The starting design is a 125-residue nanobody modelled against a carrier domain-containing protein from Actinomycetes, where it sits on a largely helical, hydrophobic surface.

Target sequence: MCEPLTLDGVRAAVAELLYQEPSAVDDGADLLAEGLDSVRILSLVERWRQNGAQVSFLELAERPTVAAWWLLLSARLPGDDRG

Starting design: EVQLVESGGGLVEAGGSLRLSCVASGLSLILFGAAWFRQVPGQEREFVSHISVDGDDTYYADSVKGRFTISRDNAKNAMYLQMNELKPDDTAVYYCAAREPFVRDIRSPENASFWGQGTQVTVSS

Predicted structure:
């Protein structure tokens, strides 16, 4: 059973990996400048794919911000009726 | 848009040296493994060298070991290939490539995510 992926879920995952509070996450911040690396991005890809998300390392690496990641992930959610 | 741009190729006499550069834009090379391949017309791209995402591991084709050195400079978003003791058999178009970290088959060109357009290296006898 897949957990629903939400923007708050993306923020929480990023906060966890950067050792920040979720409320401190800036959705537009460059996550590489914040210290996120390829190992951490790969772990997110694996975690999100295990929960049914359609995502690749390349897509996350091209625009490493919470906002860009949520835009990508939310457009691909299973059963999403645009709504 | 992602671009990898090679430079530093040219004509050199056998025994000479060249240093190839590859600069990335639209992509932070720090997230990727980096590789050099080369191609002679009519042949498939041949593995030359690979450097891991963290820079700790370097790999070389047997034909270039001891003569070529791969390196990266993440602050400049670049990687390099220092080519010493060049031989006529090293004549080829050299391509840089970026690839996802920790790929198992580093010698395969099919595991590259992005390619440069190539720089010609010609070694005269």
């Amino acid at each position: 059973m897949c957990e629903p992926l939400t923007l708050d879920g993306v923020r929480a995952a990023v906060a966890e990996l950067l050792y920040q509070e979720p409320s401190a996450v800036d959705d537009g911040a460059d996550l590489l400048a914040e210290g996120l690396d390829s190992v951490r991005i790969l772990s997110l890809v694996e975690r999100w794919r295990q929960n049914g998300a359609q995502v690749s390392f390349l897509e996350l690496a091209e625009r490493p911000t919470v906002a860009a990641w949520w835009l990508l992930l939310s457009a691909r959610l299973p059963g999403d009726d645009r709504g | 848009e992602v671009q990898l741009v090679e430079s530093g190729g040219g004509l050199v006499e056998a025994g000479g040296s060249l240093r190839l550069s590859c600069v990335a834009s639209g992509l932070s090379l720090i997230l990727f493994g980096a590789a050099w391949f080369r191609q002679v017309p009519g042949q498939e791209r041949e593995f030359v060298s690979h450097i891991s995402v963290d820079g700790d591991d370097t790999y070389y084709a047997d034909s270039v070991k001891g003569r070529f050195t791969i390196s990266r400079d993440n602050a400049k978003n670049a990687m390099y290939l220092q080519m010493n003791e060049l031989k006529p058999d090293d004549t080829a178009v050299y391509y840089c490539a970026a690839r996802e970290p920790f790929v198992r088959d580093i010698r395969s060109p099919e595991n590259a995510s992005f390619w440069g357009q190539g720089t010609q290296v010609t070694v005269s006898s």

All structures and outcomes here come from computation, not from laboratory measurement. Numbering runs sequentially along each chain, and residues belong to the binder unless marked as the target's.

In CDR1, L31 lies against target L32, D37, S38, I41 and A61, and F32 against target F57, L58 and A61. In CDR3, E100 meets target F57, P101 covers target S38, L42 and F57, and F102 rests on target V39 and L42. S113 and F114 both contact target L58.

With S28I, I30L, L31P and F102L, the binder is predicted to bind far more loosely, and no reliable pose emerges. S28 and I30 only graze target L32, whereas L31 and F102 make substantial hydrophobic contacts. Proline may both remove packing and distort CDR1, but the changes cannot be separated.

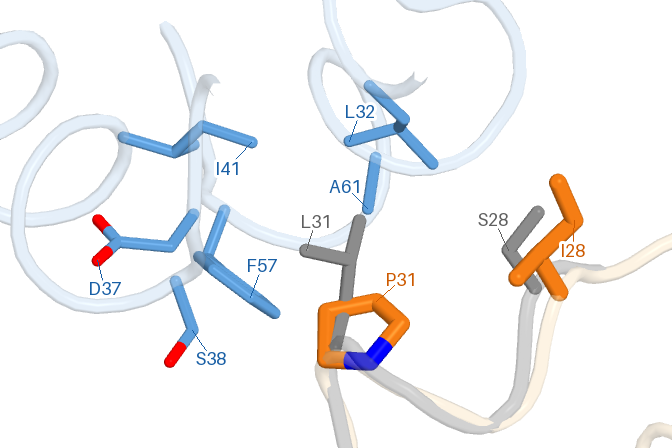
L31P and S28I, overlaid on the earlier pose near target L32, I41 and A61, with old side chains gray, new ones orange and target residues blue. Throughout, dashed lines are the polar contacts of just the one model drawn; some don't hold up in repeat predictions, and the text doesn't count them.

For F102G with S113A, predicted binding is lower. Glycine removes the ring that covers target V39 and L42, and alanine removes a hydroxyl beside target L58. The lost ring seems the likelier cause, although the variant's placement is uncertain.

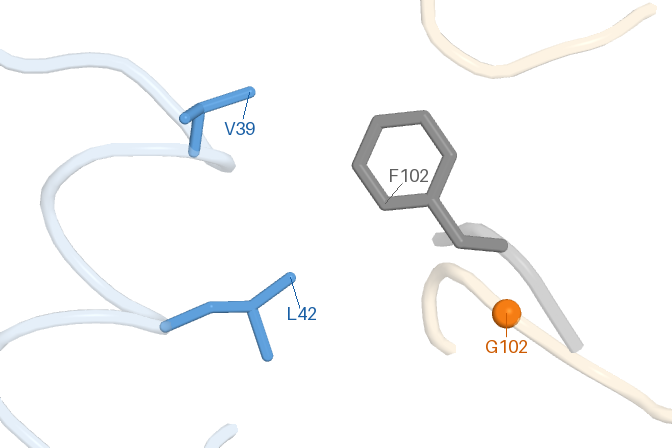
F102G beside target V39 and L42.

Introduced into the starting design, E100F produces a large predicted loss in binding. The glutamate lies against target F57, and an aromatic replacement might seem a natural partner, yet the complex loses its defined pose. The ring may be too bulky here, or the carboxylate may help shape CDR3.

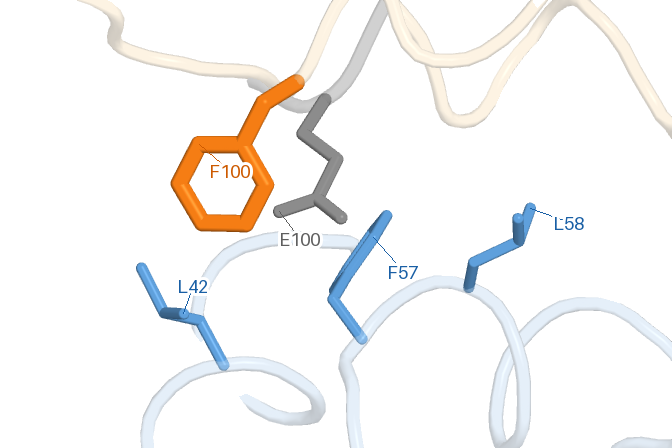
E100F among target L42, F57 and L58.

The R99L variant is predicted to associate more readily than the starting design. Neither side chain keeps contact with the target, but framework V2 now reaches target E62. Replacing a long, charged residue at the base of CDR3 may let the binder settle differently. This variant becomes the working design.

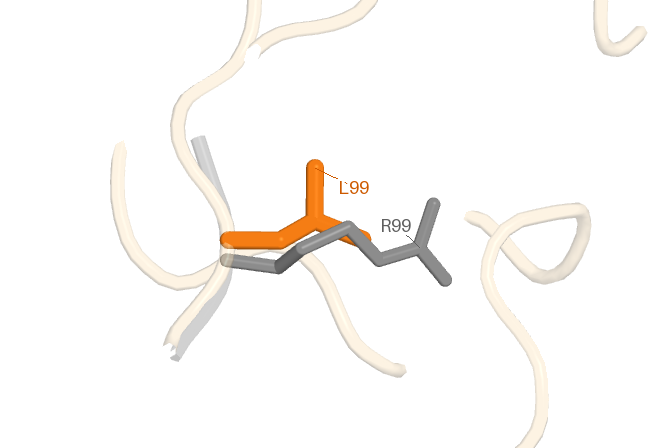
R99L, with no target residue close enough to draw.

With G26Y, S28G, L31D and F32Y, the binder is expected to bind far more loosely than the working design. G26 and S28 are peripheral, but L31 and F32 cover the nonpolar patch around target F57 and A61. The variant cannot be placed reliably, plausibly because burying aspartate and a tyrosine hydroxyl there is costly.

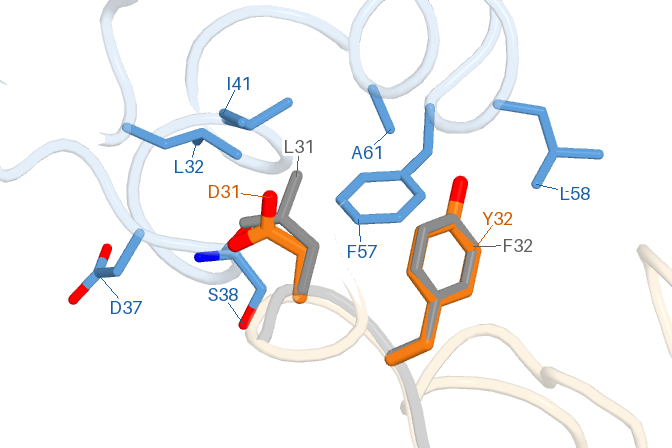
L31D and F32Y, overlaid on the earlier pose near target I41, F57, L58 and A61.

For I30R with V103I, predicted binding is higher. Where I30 only brushes target L32, arginine donates hydrogen bonds to the backbone of target L32 and L36. Position 103 has no lasting contact either way, so the new bonds are the likelier explanation. Both changes are carried forward.

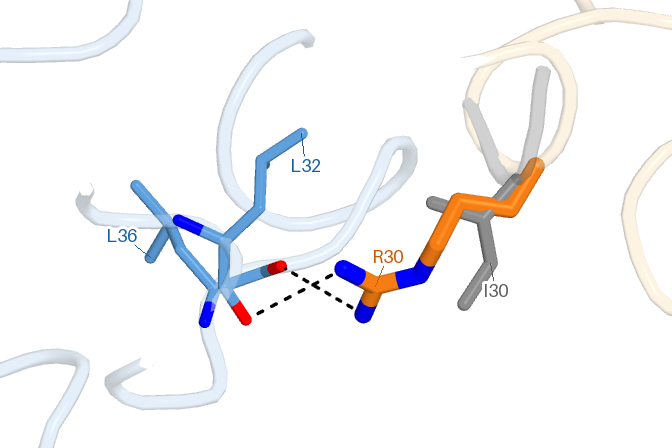
I30R beside target L32 and L36.

Introduced into the working design, L31R and F114V produce a large loss in computed binding. The changes put a long, charged side chain into leucine's site near target L32, I41 and A61, and shrink the residue beside target L58. Poor fit at position 31 is plausible, but there is no dependable pose to confirm it.

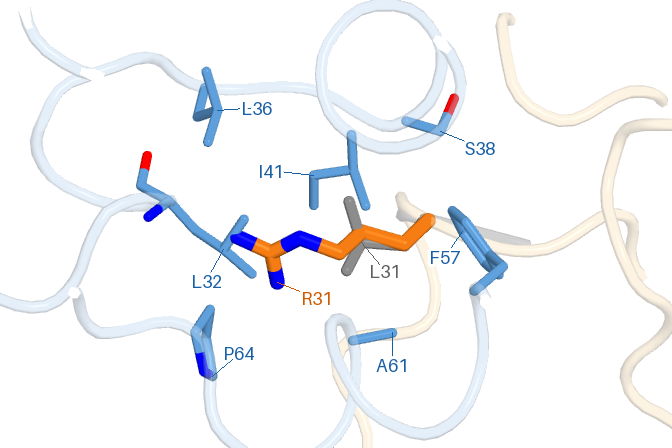
L31R, overlaid on the earlier pose near target L32, I41, F57 and A61.

The variant combining S28W, R30F, E100I and F102V is predicted to associate far less readily. Phenylalanine cannot make arginine's bonds to the target backbone, isoleucine replaces the glutamate on target F57 and L58, and valine has less reach toward target L42. With the pose unresolved, any of these, or the bulky tryptophan, could be responsible.

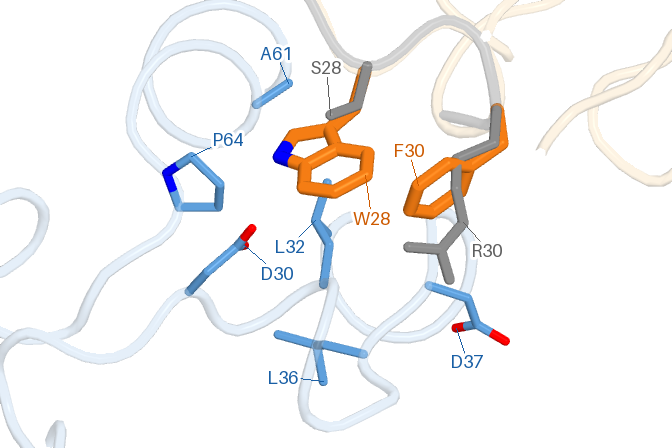
S28W and R30F, overlaid on the earlier pose near target D30, L32 and L36.

With D56G, the binder is predicted to bind much like the working design. This CDR2 position makes no persistent target contact as either residue, which fits the indifference to losing its charge. The change is not kept.

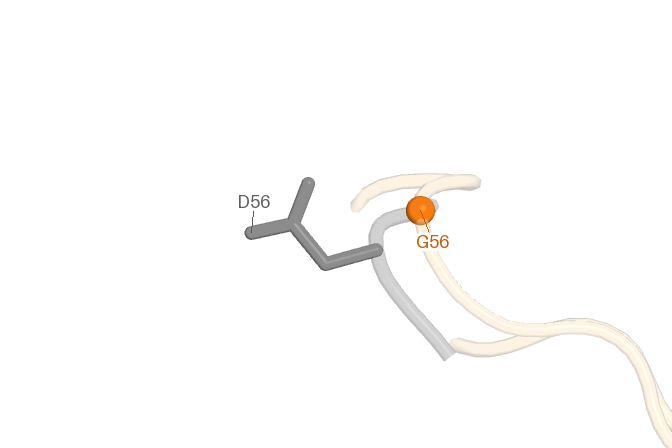
D56G, with no target residue within drawing range.

For D57S with F114L, computed binding is higher. Position 57 stays off the interface, and position 114 gives up target L58, while L27 now settles onto target L58, A61 and E62. E100 also loses target L58, and R30 its bond to target L36. The smaller residue at 114 may make room for L27, whose packing appears to outweigh these losses. Both changes enter the working design.

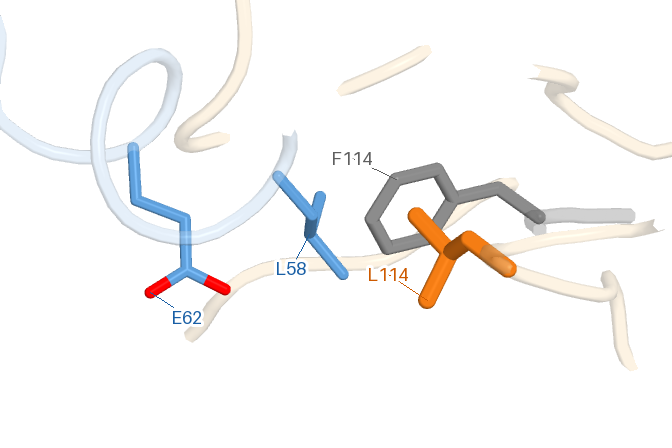
F114L near target L58 and E62.

Introduced into this updated design, D56G produces essentially no change in predicted binding. Neither aspartate nor glycine engages the target, and the working design retains D56.

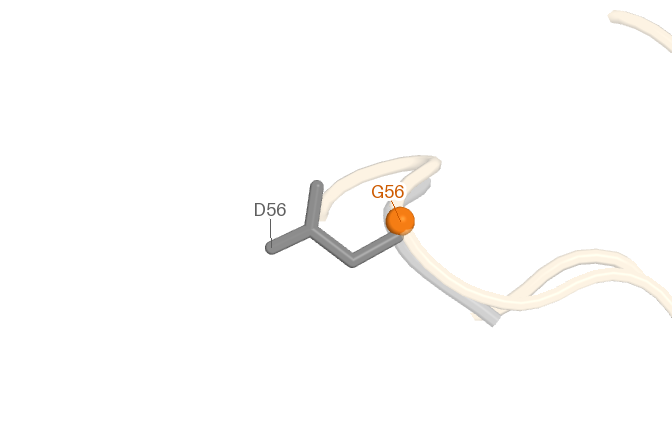
D56G in the updated design, with no target residue near enough to show.

The variant with L27F and S113G is predicted to associate far less readily. Leucine fits against target L58, A61 and E62, whereas phenylalanine only skims the last two. Position 113 grazes target L58 both before and after. The contacts suggest that the ring fits poorly, though glycine could also loosen CDR3.

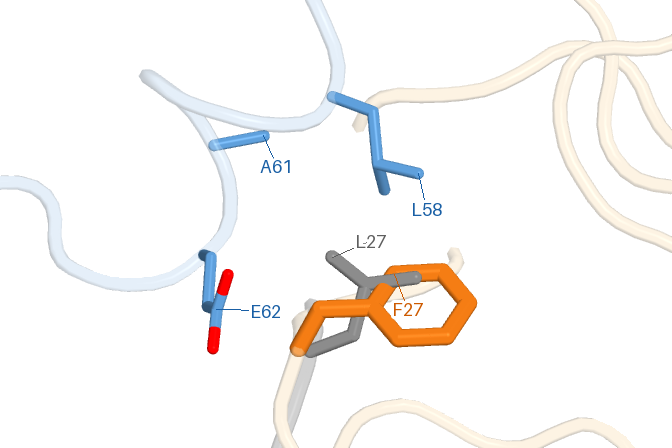
L27F beside target L58, A61 and E62.

With S28L, R30L, L31A and P101K, the binder is expected to bind far more loosely. Leucine cannot replace R30's bond to target L32, alanine removes most of L31's packing surface, and lysine brings charge to where P101 meets target S38, L42 and F57. No clear pose remains, probably because both loops are disturbed.

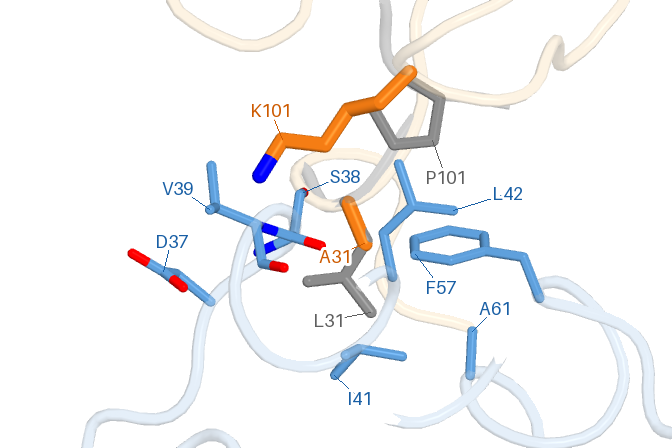
L31A and P101K, overlaid on the earlier pose near target S38, I41, L42 and F57.

For A34L, D56G, R107T and A112V together, predicted binding is higher. None of these positions holds a target contact before or after, so the contacts do not explain the gain. Better internal support for the loops is one possibility, and D56G alone has made little difference. All four changes are carried forward.

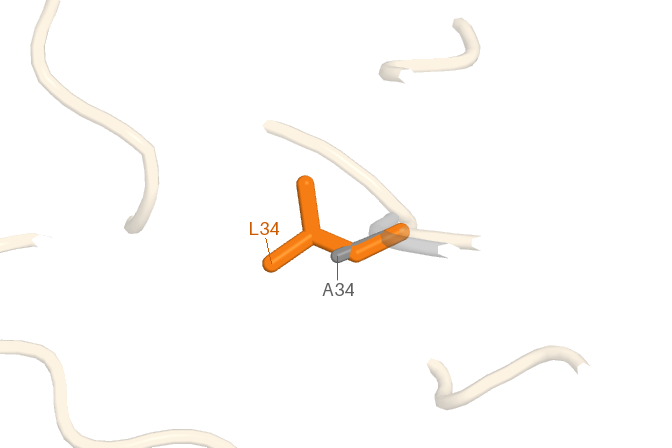
A34L, with no target residue close enough to appear.

Introduced into the working design, G26R and L27F produce a predicted loss in binding. G26 lightly touches target E62, but arginine ends up near the like charge of target R63. Phenylalanine again gives up leucine's packing, keeping only a glancing contact with target A61. Repulsion and poor shape may both contribute.

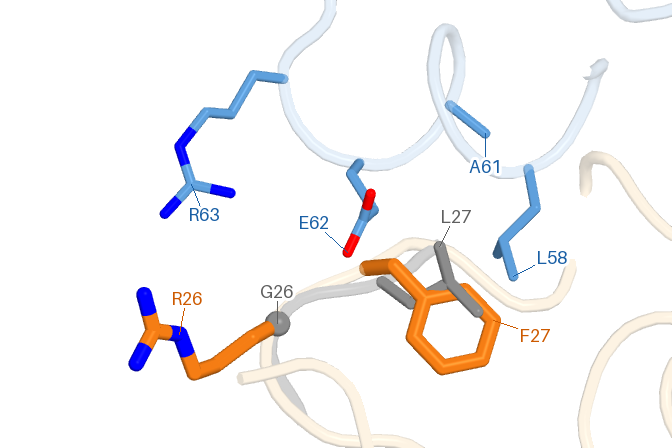
L27F and G26R near target L58, A61, E62 and R63.

The variant with R30I and V53Q is predicted to associate less readily. Restoring isoleucine removes the hydrogen bond to the backbone of target L32, while position 53 just brushes target S38 as either residue. This supports a role for R30, although it is never changed alone.

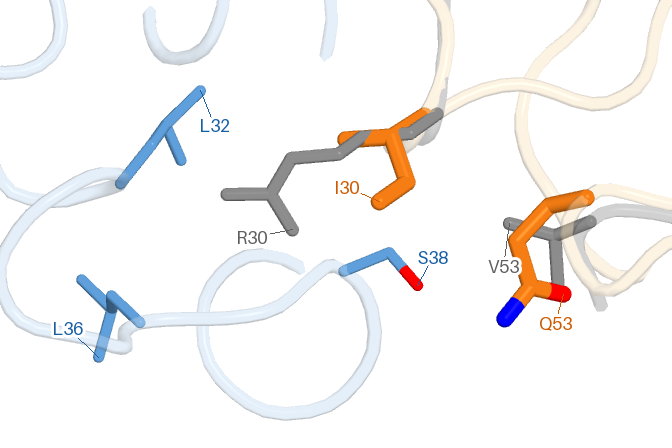
R30I and V53Q near target L32, L36 and S38.

With L27H and F102Y, the binder is predicted to bind far more loosely. Tyrosine preserves the contacts with target V39 and L42, but histidine only skims target L58, A61 and E62. A flat, more polar ring seems a poor substitute for L27, though a cost from the tyrosine hydroxyl cannot be excluded.

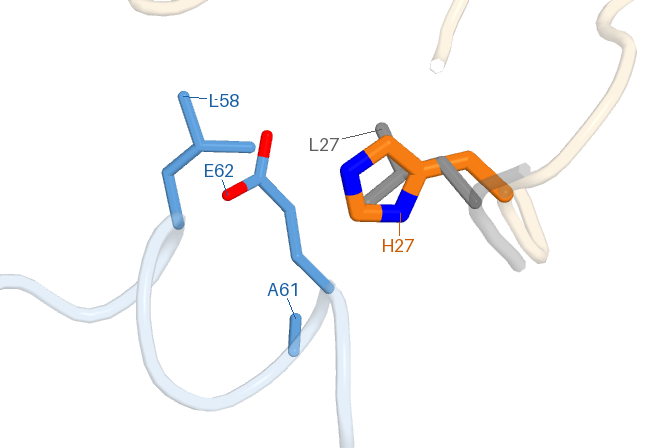
L27H beside target L58, A61 and E62.

The best design overall carries I30R, A34L, D56G, D57S, R99L, V103I, R107T, A112V and F114L. Its interface is modelled with confidence, and its predicted binding is far better than that of the starting design.

Final design: EVQLVESGGGLVEAGGSLRLSCVASGLSLRLFGLAWFRQVPGQEREFVSHISVDGGSTYYADSVKGRFTISRDNAKNAMYLQMNELKPDDTAVYYCAALEPFIRDITSPENVSLWGQGTQVTVSS

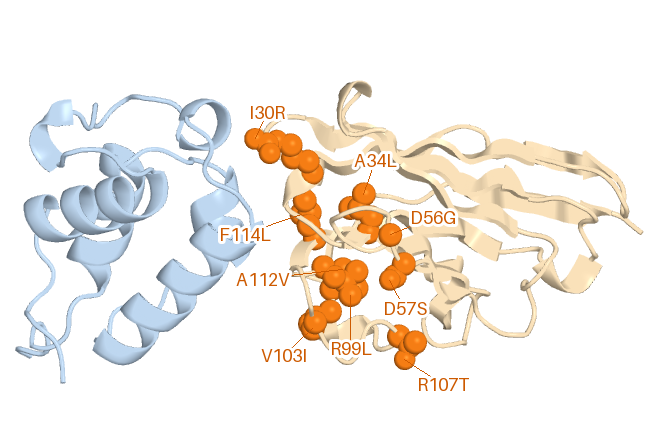
The final complex, with the target pale blue, the binder pale orange and side chains that differ from the start as orange spheres.

Against this target, the predictions favor closely fitted hydrophobic side chains from CDR1 and CDR3. L31 and F32 cover the patch around target I41, F57, L58 and A61, P101 meets target S38 and F57, and F102 supplies a ring for target V39 and L42. Leucine at 27 suits the surface at target L58, A61 and E62, flanked by V2 and S113. Polar residues also have a place: arginine at 30 bonds to the backbone of target L32, and glutamate at 100 is strongly preferred to phenylalanine. Outside the direct contacts, leucine is favored at 99, and probably at 114.

The predictions disfavor variants with rings at 27, with charge, proline or alanine at 31, with lysine at 101, with smaller residues at 102, or with positive charge near target R63. These cautions come from combined changes, so they are firmest at positions 27 and 31, where different replacements repeatedly accompany weaker predicted binding.